Student: The target is the UPF0235 protein HY04AAS1_1378 from Hydrogenobaculum sp.: MILRVKVKPNAKTVSVEQLEDKSLKISIKSPPVNGKANEELIKVLSEFLKVSKSKINIKAGKSSREKLVEIYD

The starting binder is a nanobody: EVQLVESGGGVVQPGGSLRLSCAASGFAVSENWMYWYRQAAGIERELIAYIFDSGGILYVDSVKGRFTISRDNSENTMYLQMNSLRAEDTGLYYCARYEPGLHWTVENPLAGLHWGQGTLVTVSS

Modelled complex:
Amino acid sequence: MILRVKVKPNAKTVSVEQLEDKSLKISIKSPPVNGKANEELIKVLSEFLKVSKSKINIKAGKSSREKLVEIYD
Amino acid sequence: EVQLVESGGGVVQPGGSLRLSCAASGFAVSENWMYWYRQAAGIERELIAYIFDSGGILYVDSVKGRFTISRDNSENTMYLQMNSLRAEDTGLYYCARYEPGLHWTVENPLAGLHWGQGTLVTVSS
């Protein structure tokens, strides 16, 4: 299953908002460098969706604020 | 106005089955991520299953293989078929949907959800 994710790095708080187009706006504290934002994104999605981090794969947009994230069943 | 109404709860023996319904109004079940939560006495509501607008379904491990989520888009209703019920399944069962513009946070993982009133499931011998 594929999720569309819009990342807001350098946020004061960690949050997930479902937008009207059904994409997720995800605020994370990490800066958008050196894979740290992607690591925090996976952690946040794991907590939000209640799925193991191993079932979460950033399929496209690893260097972009707009990402396609695959959730493996 | 958005409403969620849970029904189908009752008293059953261990090993029994129940089918819960979540009738929705004010939005389309087929266009939303829909969730089932439960709450036992003295603990926070816990997620048990959900269905994406795409039709993808996820279950937490404690109910996988015993519970089945489904929906009927023509009736705008989500269902939870519960089989092989056990005493630890006793609780108030809620369906939920994220409100647009509201936020989940790590500190408040239930934030942003709009809830029904719940339907009580009691599993006792």
């Amino acid at each position: 299953m594929i999720l569309r994710v819009k990342v807001k790095p350098n946020a004061k708080t960690v949050s997930v908002e479902q937008l009207e187009d059904k994409s997720l706006k995800i605020s994370i504290k990490s800066p958008p460098v050196n894979g740290k934002a992607n690591e925090e994104l996976i952690k946040v999605l794991s907590e939000f969706l209640k799925v193991s981090k191993s079932k979460i794969n950033i399929k496209a947009g690893k260097s972009s604020r707009e990402k396609l994230v695959e959730i493996y069943d | 106005e958005v409403q969620l109404v849970e029904s189908g709860g009752g008293v059953v023996q261990p090993g029994g089955s129940l089918r819960l319904s979540c009738a929705a109004s004010g939005f389309a079940v087929s266009e939303n991520w829909m969730y089932w939560y439960r709450q036992a006495a003295g603990i926070e509501r816990e997620l048990i299953a959900y269905i994406f607008d795409s039709g993808g379904i996820l279950y937490v491990d404690s109910v996988k293989g015993r519970f089945t989520i489904s929906r009927d888009n023509s009736e705008n209703t989500m269902y939870l078929q519960m089989n092989s019920l056990r005493a630890e399944d006793t609780g108030l069962y809620y369906c939920a949907r994220y409100e647009p513009g509201l936020h989940w946070t790590v500190e408040n993982p239930l934030a942003g959800l709009h809830w029904g009133q719940g339907t009580l499931v009691t599993v006792s011998s």

How does it sit?

Tutor: The structures and binding effects here are all computed, not measured. Numbering is sequential along each chain, with no antibody scheme.

In CDR1, Trp33 lies against target Leu3, Gln18, Leu24 and Phe48. In CDR2, Tyr50 and Phe52 meet target Leu49, and Phe52 also reaches target Met1. CDR3 follows the target stretch from Val14 to Glu17, while its Tyr98 and Trp104 rest on the target's helical Phe48.

Student: Binder Gly56, in CDR2, has no lasting target contact. G56F would impair predicted recognition. True?

Tutor: Not true; predicted recognition improves greatly, and this variant becomes the baseline. Phe56 lies against target Met1, Ile71, Tyr72 and Asp73. The ring probably buries surface that glycine leaves open where the target's two ends meet.

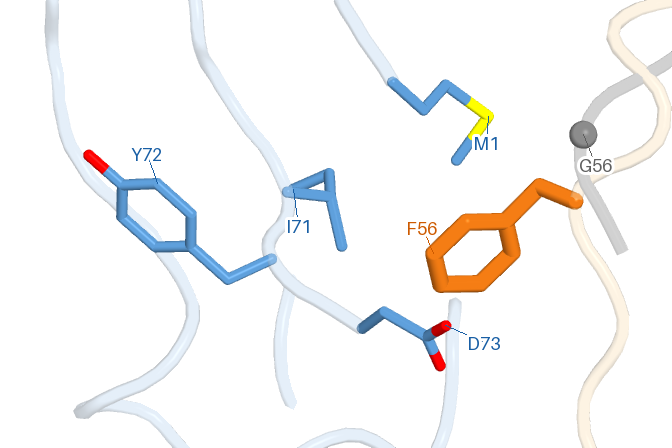
G56F beside target Met1, Ile71, Tyr72 and Asp73, with the old residue gray, the new orange and the target blue. Here and below, any dashes link polar atoms that lie close in one sampled model; the description keeps to bonds found in a majority of the models.

Student: Binder Tyr50 hydrogen-bonds to the backbone of target Leu49. Weaker or stronger with Y50L?

Tutor: Weaker in the prediction, so Tyr50 stays. Leucine only grazes Leu49 and has no hydroxyl for that bond, a loss that seems to outweigh a new salt bridge between binder Lys64 and target Asp73.

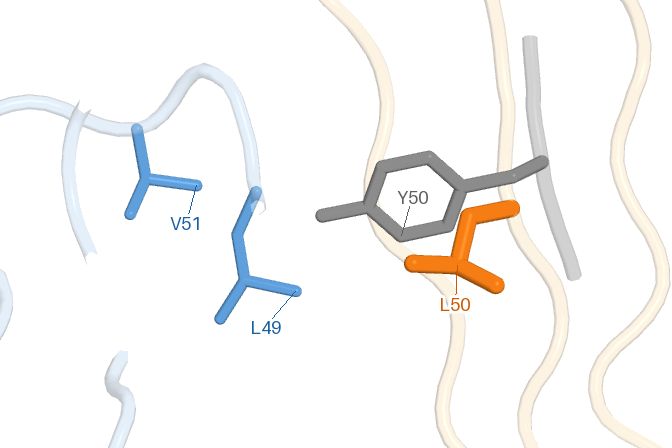
Y50L beside target Leu49 and Val51.

Student: In CDR3, Thr105 rests on target Ser15. Does T105V make the binder less sticky?

Tutor: Yes, it is modelled as less sticky, and Thr105 stays. Valine skims target Val14 and Ser15. Binder Val106 gains a backbone bond to Val14, but binder His103 loses its hydrogen bond to target Glu17. Threonine's hydroxyl may suit this polar edge better than a methyl.

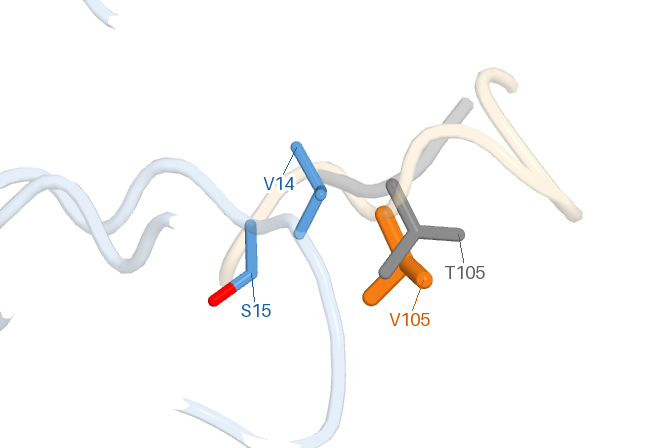
T105V beside target Val14 and Ser15.

Student: Asn32 in CDR1 just brushes target Lys22. N32I would impair recognition. True?

Tutor: True, as predicted, so the baseline stands. Isoleucine finds no stable contact. Elsewhere, binder Asp53 gains a salt bridge to Lys22 and binder Leu58 meets target Val51, so the contacts don't explain the decline.

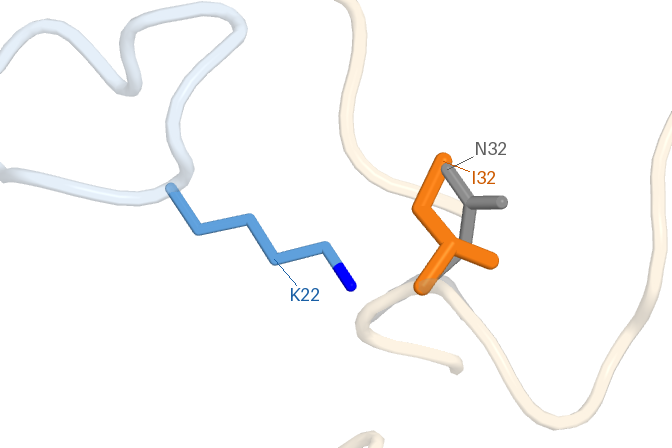
N32I beside target Lys22.

Student: Ser54 in CDR2 grazes target Met1. Weaker or stronger with S54F?

Tutor: Predicted binding is far weaker, and serine stays. The ring does settle against Met1, so the contacts leave this unexplained. Perhaps the loop accommodates bulk poorly here.

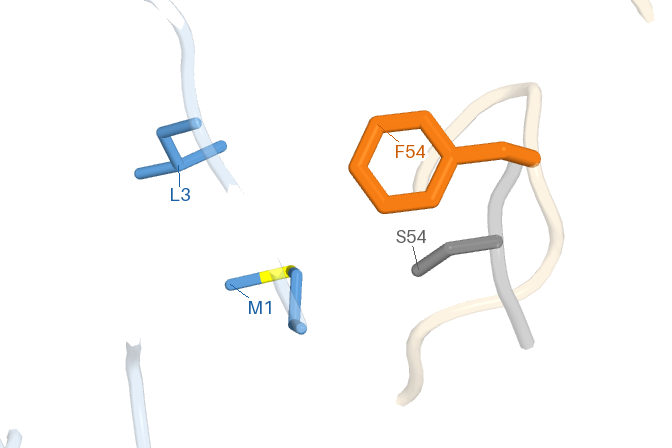
S54F beside target Met1 and Leu3.

Student: Binder Phe56 covers target Met1, Ile71, Tyr72 and Asp73. Is the F56R variant less sticky?

Tutor: Yes, far less by prediction, so Phe56 remains. Arginine hydrogen-bonds to the backbones of Ile71 and Tyr72, but the packing disappears, as does a backbone bond between binder Gly101 and target Gln18. Polar bonds apparently cannot replace the ring's cover.

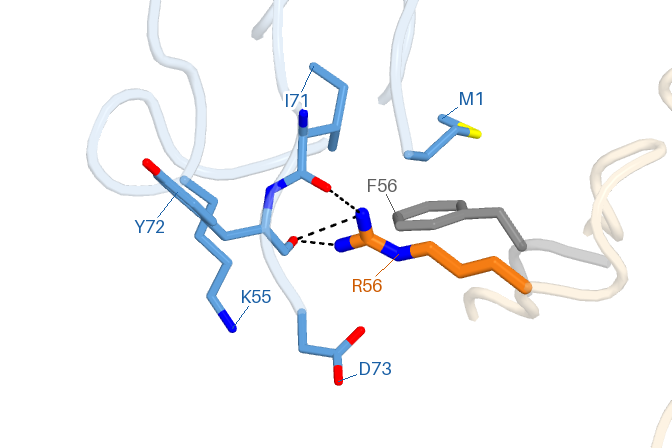
F56R among target Met1, Lys55, Ile71, Tyr72 and Asp73.

Student: Binder Asp53 has no steady contact, Phe56 covers that same patch, and Gly101 bonds to target Gln18. Together, D53N, F56N and G101L would impair recognition. True?

Tutor: True, predicted recognition is severely impaired, and none is kept. No reliable pose emerges, so the new contacts are unknown. Losing the ring plausibly contributes, but these substitutions cannot be judged separately.

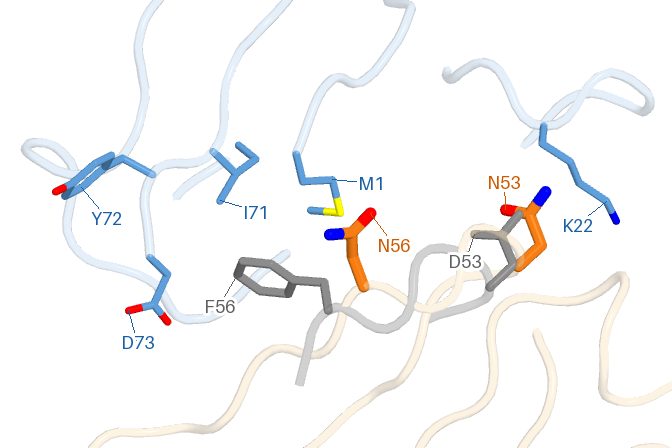
F56N and D53N with target Met1, Lys22, Ile71, Tyr72 and Asp73.

Student: Binder Tyr98 touches target Gln18 and Phe48 and hydrogen-bonds to the backbone of target Val16. Weaker or stronger with Y98F?

Tutor: Stronger, as computed, and this becomes the baseline. Phe98 keeps both packing partners and now lies against Val16. Burying a hydroxyl means stripping away its water, a cost that tyrosine's bond may not repay here.

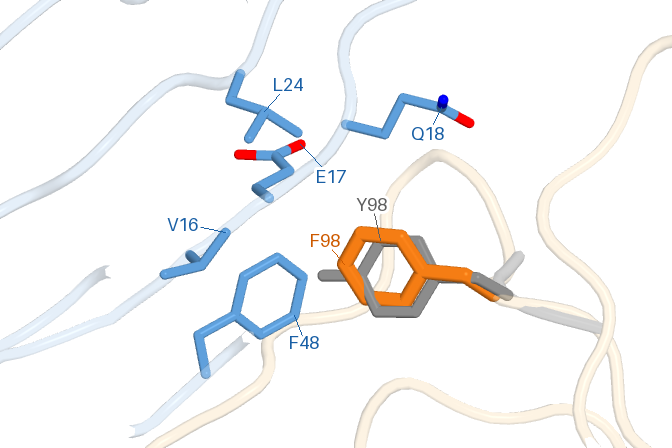
Y98F among target Val16, Glu17, Gln18, Leu24 and Phe48.

Student: In this baseline, Phe56 contacts target Met1, Ile71 and Asp73. Does F56L reduce stickiness?

Tutor: Yes, predicted stickiness falls, so phenylalanine stays. Leucine keeps Met1 and Asp73 but misses Ile71. Being hydrophobic seems insufficient without the ring's breadth.

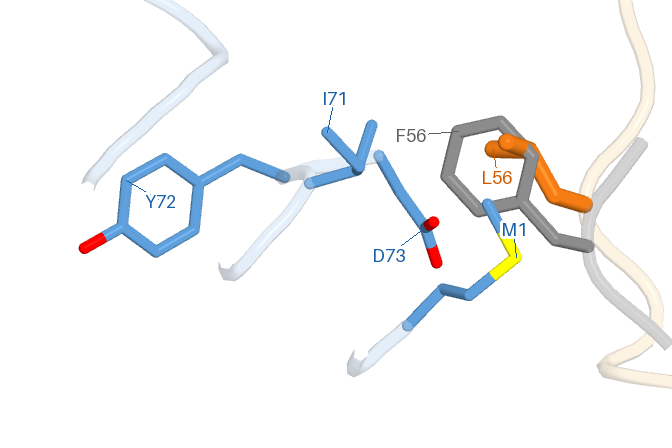
F56L beside target Met1, Ile71, Tyr72 and Asp73.

Student: Binder Tyr50 still bonds to the backbone of target Leu49. Y50I would impair recognition. True?

Tutor: True, modelled recognition suffers, and the baseline holds. Isoleucine hardly reaches Leu49. Like leucine, it lacks tyrosine's length and hydroxyl, which likely explains both results.

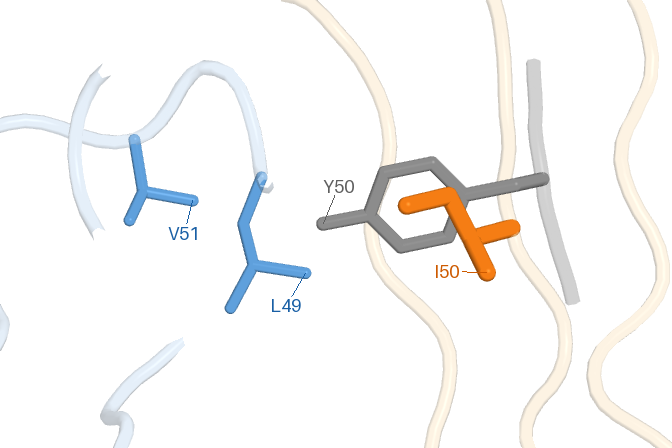
Y50I beside target Leu49 and Val51.

Student: Leu102 in CDR3 only skims target Val16, Glu17 and Gln18. Weaker or stronger with L102Y?

Tutor: Binding is expected to be weaker, so it is dropped. Tyrosine skims the same residues, while binder Phe98 loses contact with Val16. The extra bulk may disturb the loop without adding any packing.

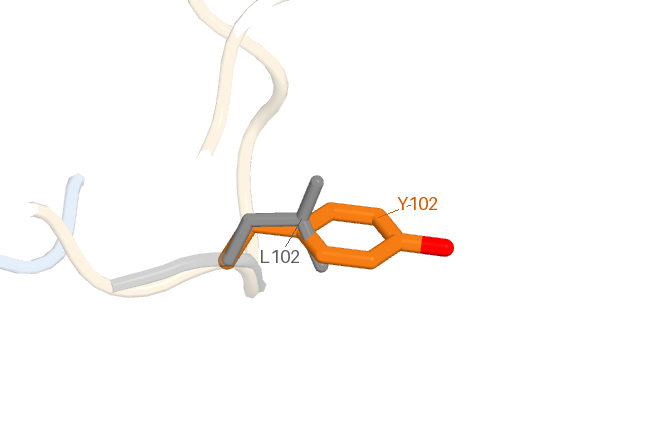
L102Y, with no target residue near enough to draw.

Student: Val106 in CDR3 lightly touches target Val14 and Glu47. Is the binder less sticky with V106P?

Tutor: No, it is predicted to be stickier, and Pro106 joins the baseline. It sits more closely against Val14. Proline restricts backbone rotation, which may hold the loop in a suitable shape.

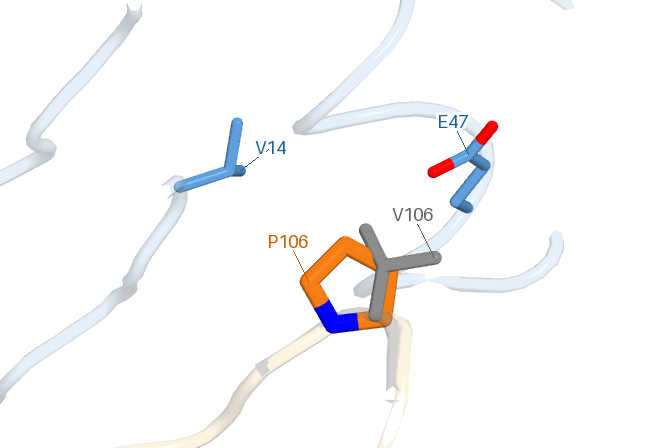
V106P beside target Val14 and Glu47.

Student: Binder Phe52 contacts target Met1 and Leu49, Phe56 covers the target's chain ends, and Phe98 meets target Val16, Gln18 and Phe48. Combining F52D, F56K and F98M would impair recognition. True?

Tutor: True, the computed loss is large, and the rings stay. Asp52 and Lys56 touch only Met1, and Met98 loses Val16. Reduced aromatic packing is the likely cause, though each substitution's share is unknown.

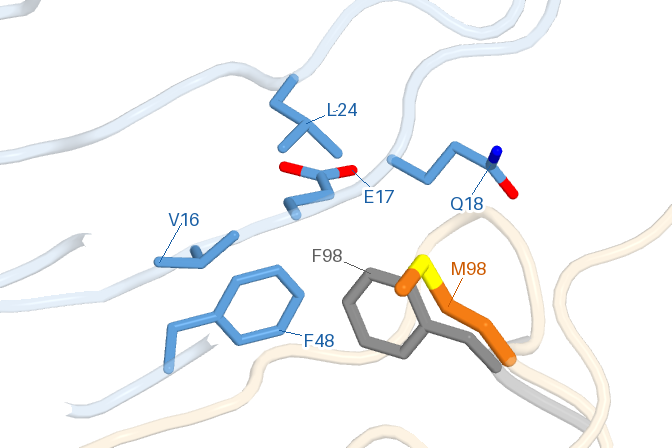
F98M among target Val16, Glu17, Gln18, Leu24 and Phe48.

Student: In CDR3, Glu99 has no steady partner, Leu102 grazes target Val16 and Glu17, and His103 rests on that Glu17. Weaker or stronger with E99P, L102G and H103K together?

Tutor: Stronger in the prediction, so all three enter the baseline. Pro99 brushes target Gln18, Gly102 and Phe98 form backbone hydrogen bonds to it, and Lys103 meets target Ser15. Binder Pro100 gains target Glu20, though Phe98 loses Val16. The loop may fit the strand better, but no single substitution can be credited.

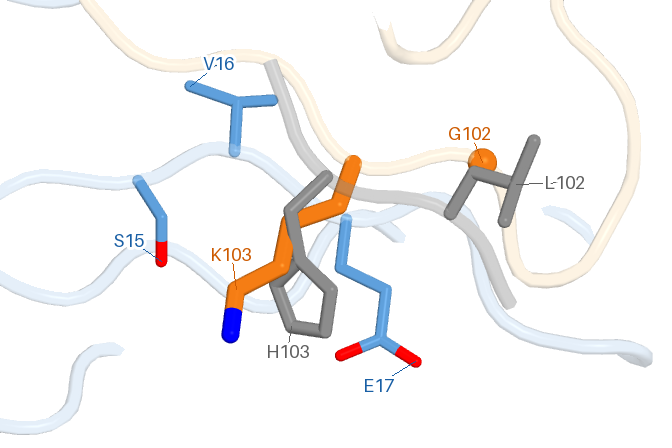
H103K and L102G beside target Ser15, Val16 and Glu17.

Student: Leu58 in CDR2 leans on target Lys50. Does L58Q make the binder less sticky?

Tutor: No, it is modelled as about equally sticky, and Leu58 stays. Glutamine touches target Val51 and hydrogen-bonds to target Asp73, while binder Phe56 loses target Tyr72. The gains and losses may cancel.

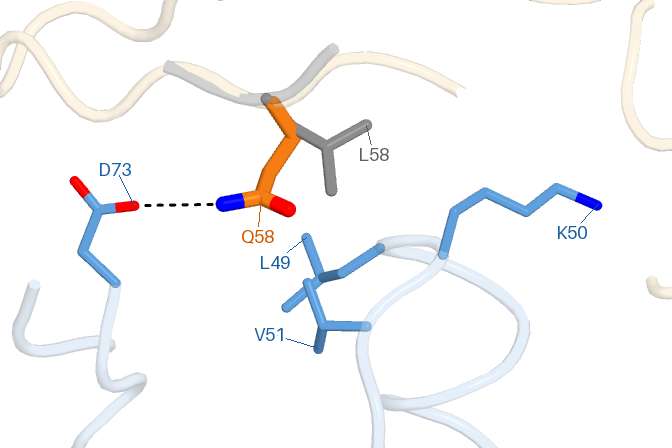
L58Q among target Leu49, Lys50, Val51 and Asp73.

Student: Glu31 in CDR1 hydrogen-bonds through its backbone to target Lys22. E31L would impair recognition. True?

Tutor: Not true; predicted recognition stays about level, and the baseline is unchanged. Leucine makes the same backbone bond, so the side chain probably matters little.

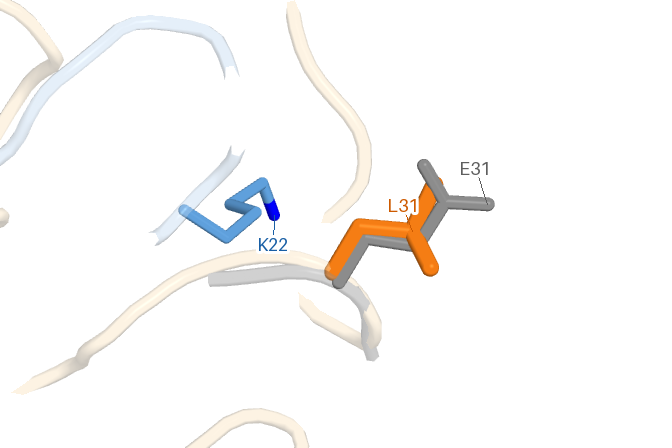
E31L beside target Lys22.

Student: Binder Trp104 pairs backbones with target Val16 and lies against it, Glu47 and Phe48. Weaker or stronger with W104M?

Tutor: Weaker, as computed, so tryptophan stays. Methionine preserves the backbone bond but packs against Phe48 alone. The broad indole probably spans the target's strand and helix as a slender chain cannot.

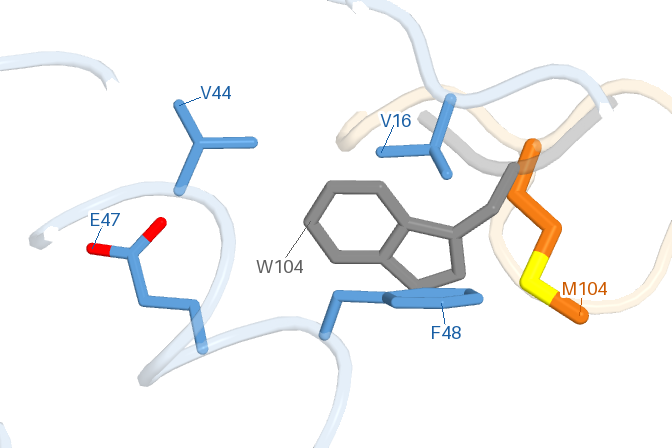
W104M among target Val16, Val44, Glu47 and Phe48.

Student: Pro100 in CDR3 touches target Glu20. Is the P100E variant less sticky?

Tutor: No, predicted stickiness is much the same, and proline stays. Glutamate keeps that contact and adds a salt bridge to target Lys22. Competition from water, or Glu20's like charge, may offset the attraction.

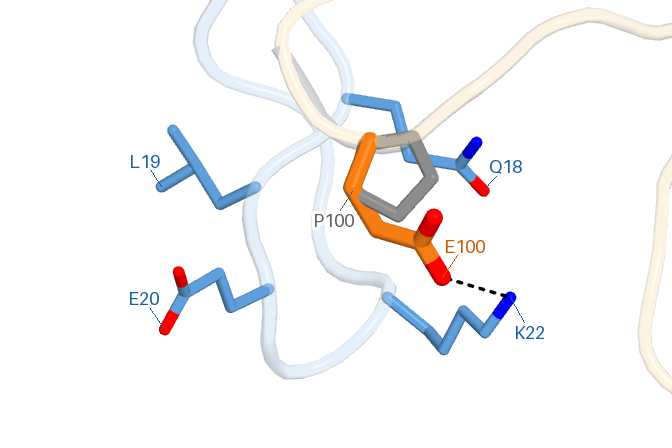
P100E beside target Gln18, Leu19, Glu20 and Lys22.

Student: Binder Phe98 engages target Gln18 and Phe48, Lys103 touches target Ser15, and Trp104 spans target Val16, Glu47 and Phe48. Together, F98R, K103Y and W104V would impair recognition. True?

Tutor: True, predicted recognition falls sharply, and none is kept. Arg98 and Val104 pack against Phe48 only, though Val104 retains its backbone bond. Tyr103 adds a hydrogen bond to target Glu17, while binder Gly102 loses its bond to Gln18. Lost aromatic packing probably contributes, but the effects are not separated.

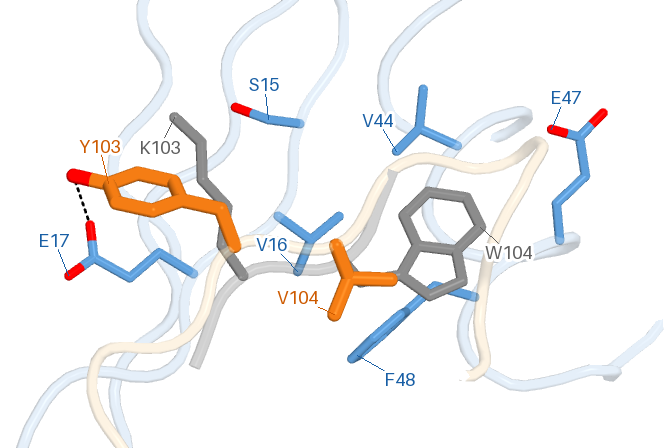
W104V and K103Y with target Ser15, Val16, Glu17, Val44, Glu47 and Phe48.

Student: Which design ranks best overall?

Tutor: The one carrying G56F, Y98F, E99P, L102G, H103K and V106P. It is predicted to bind far better than the start, with a confidently modelled interface: EVQLVESGGGVVQPGGSLRLSCAASGFAVSENWMYWYRQAAGIERELIAYIFDSGFILYVDSVKGRFTISRDNSENTMYLQMNSLRAEDTGLYYCARFPPGGKWTPENPLAGLHWGQGTLVTVSS

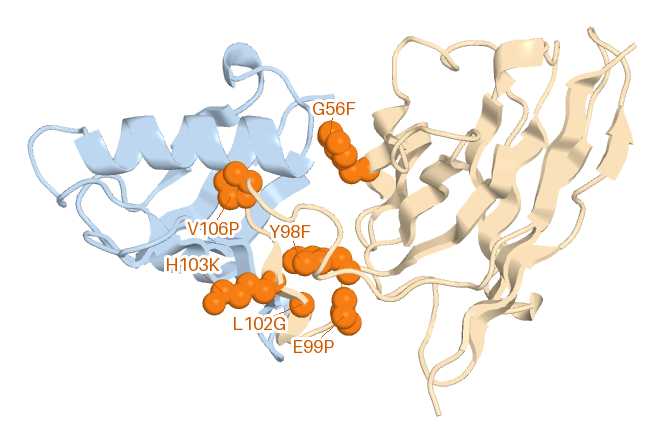
The final complex, with the target pale blue, the binder pale orange and side chains that differ from the start as orange spheres.

Student: What does this target want from a binder?

Tutor: The predictions favor aromatic cover in two places: binder Phe56 over the target's chain ends, and Phe98 and Trp104 around target Phe48. Binder Trp33 and Phe52 add packing, though neither is varied alone. A hydroxyl is favored on Tyr50, which reaches the target backbone, but not at position 98.

Along the target strand, the predictions favor a CDR3 that makes backbone hydrogen bonds, with Thr105, Pro106 and, as a group, Pro99, Gly102 and Lys103. Binder positions 31, 58 and 100 tolerate the substitutions tried.

They disfavor trading the interface rings for aliphatic or polar side chains, and placing larger hydrophobic or aromatic ones at binder positions 32, 54 and 102. An added hydrogen bond or salt bridge does not by itself ensure better predicted binding.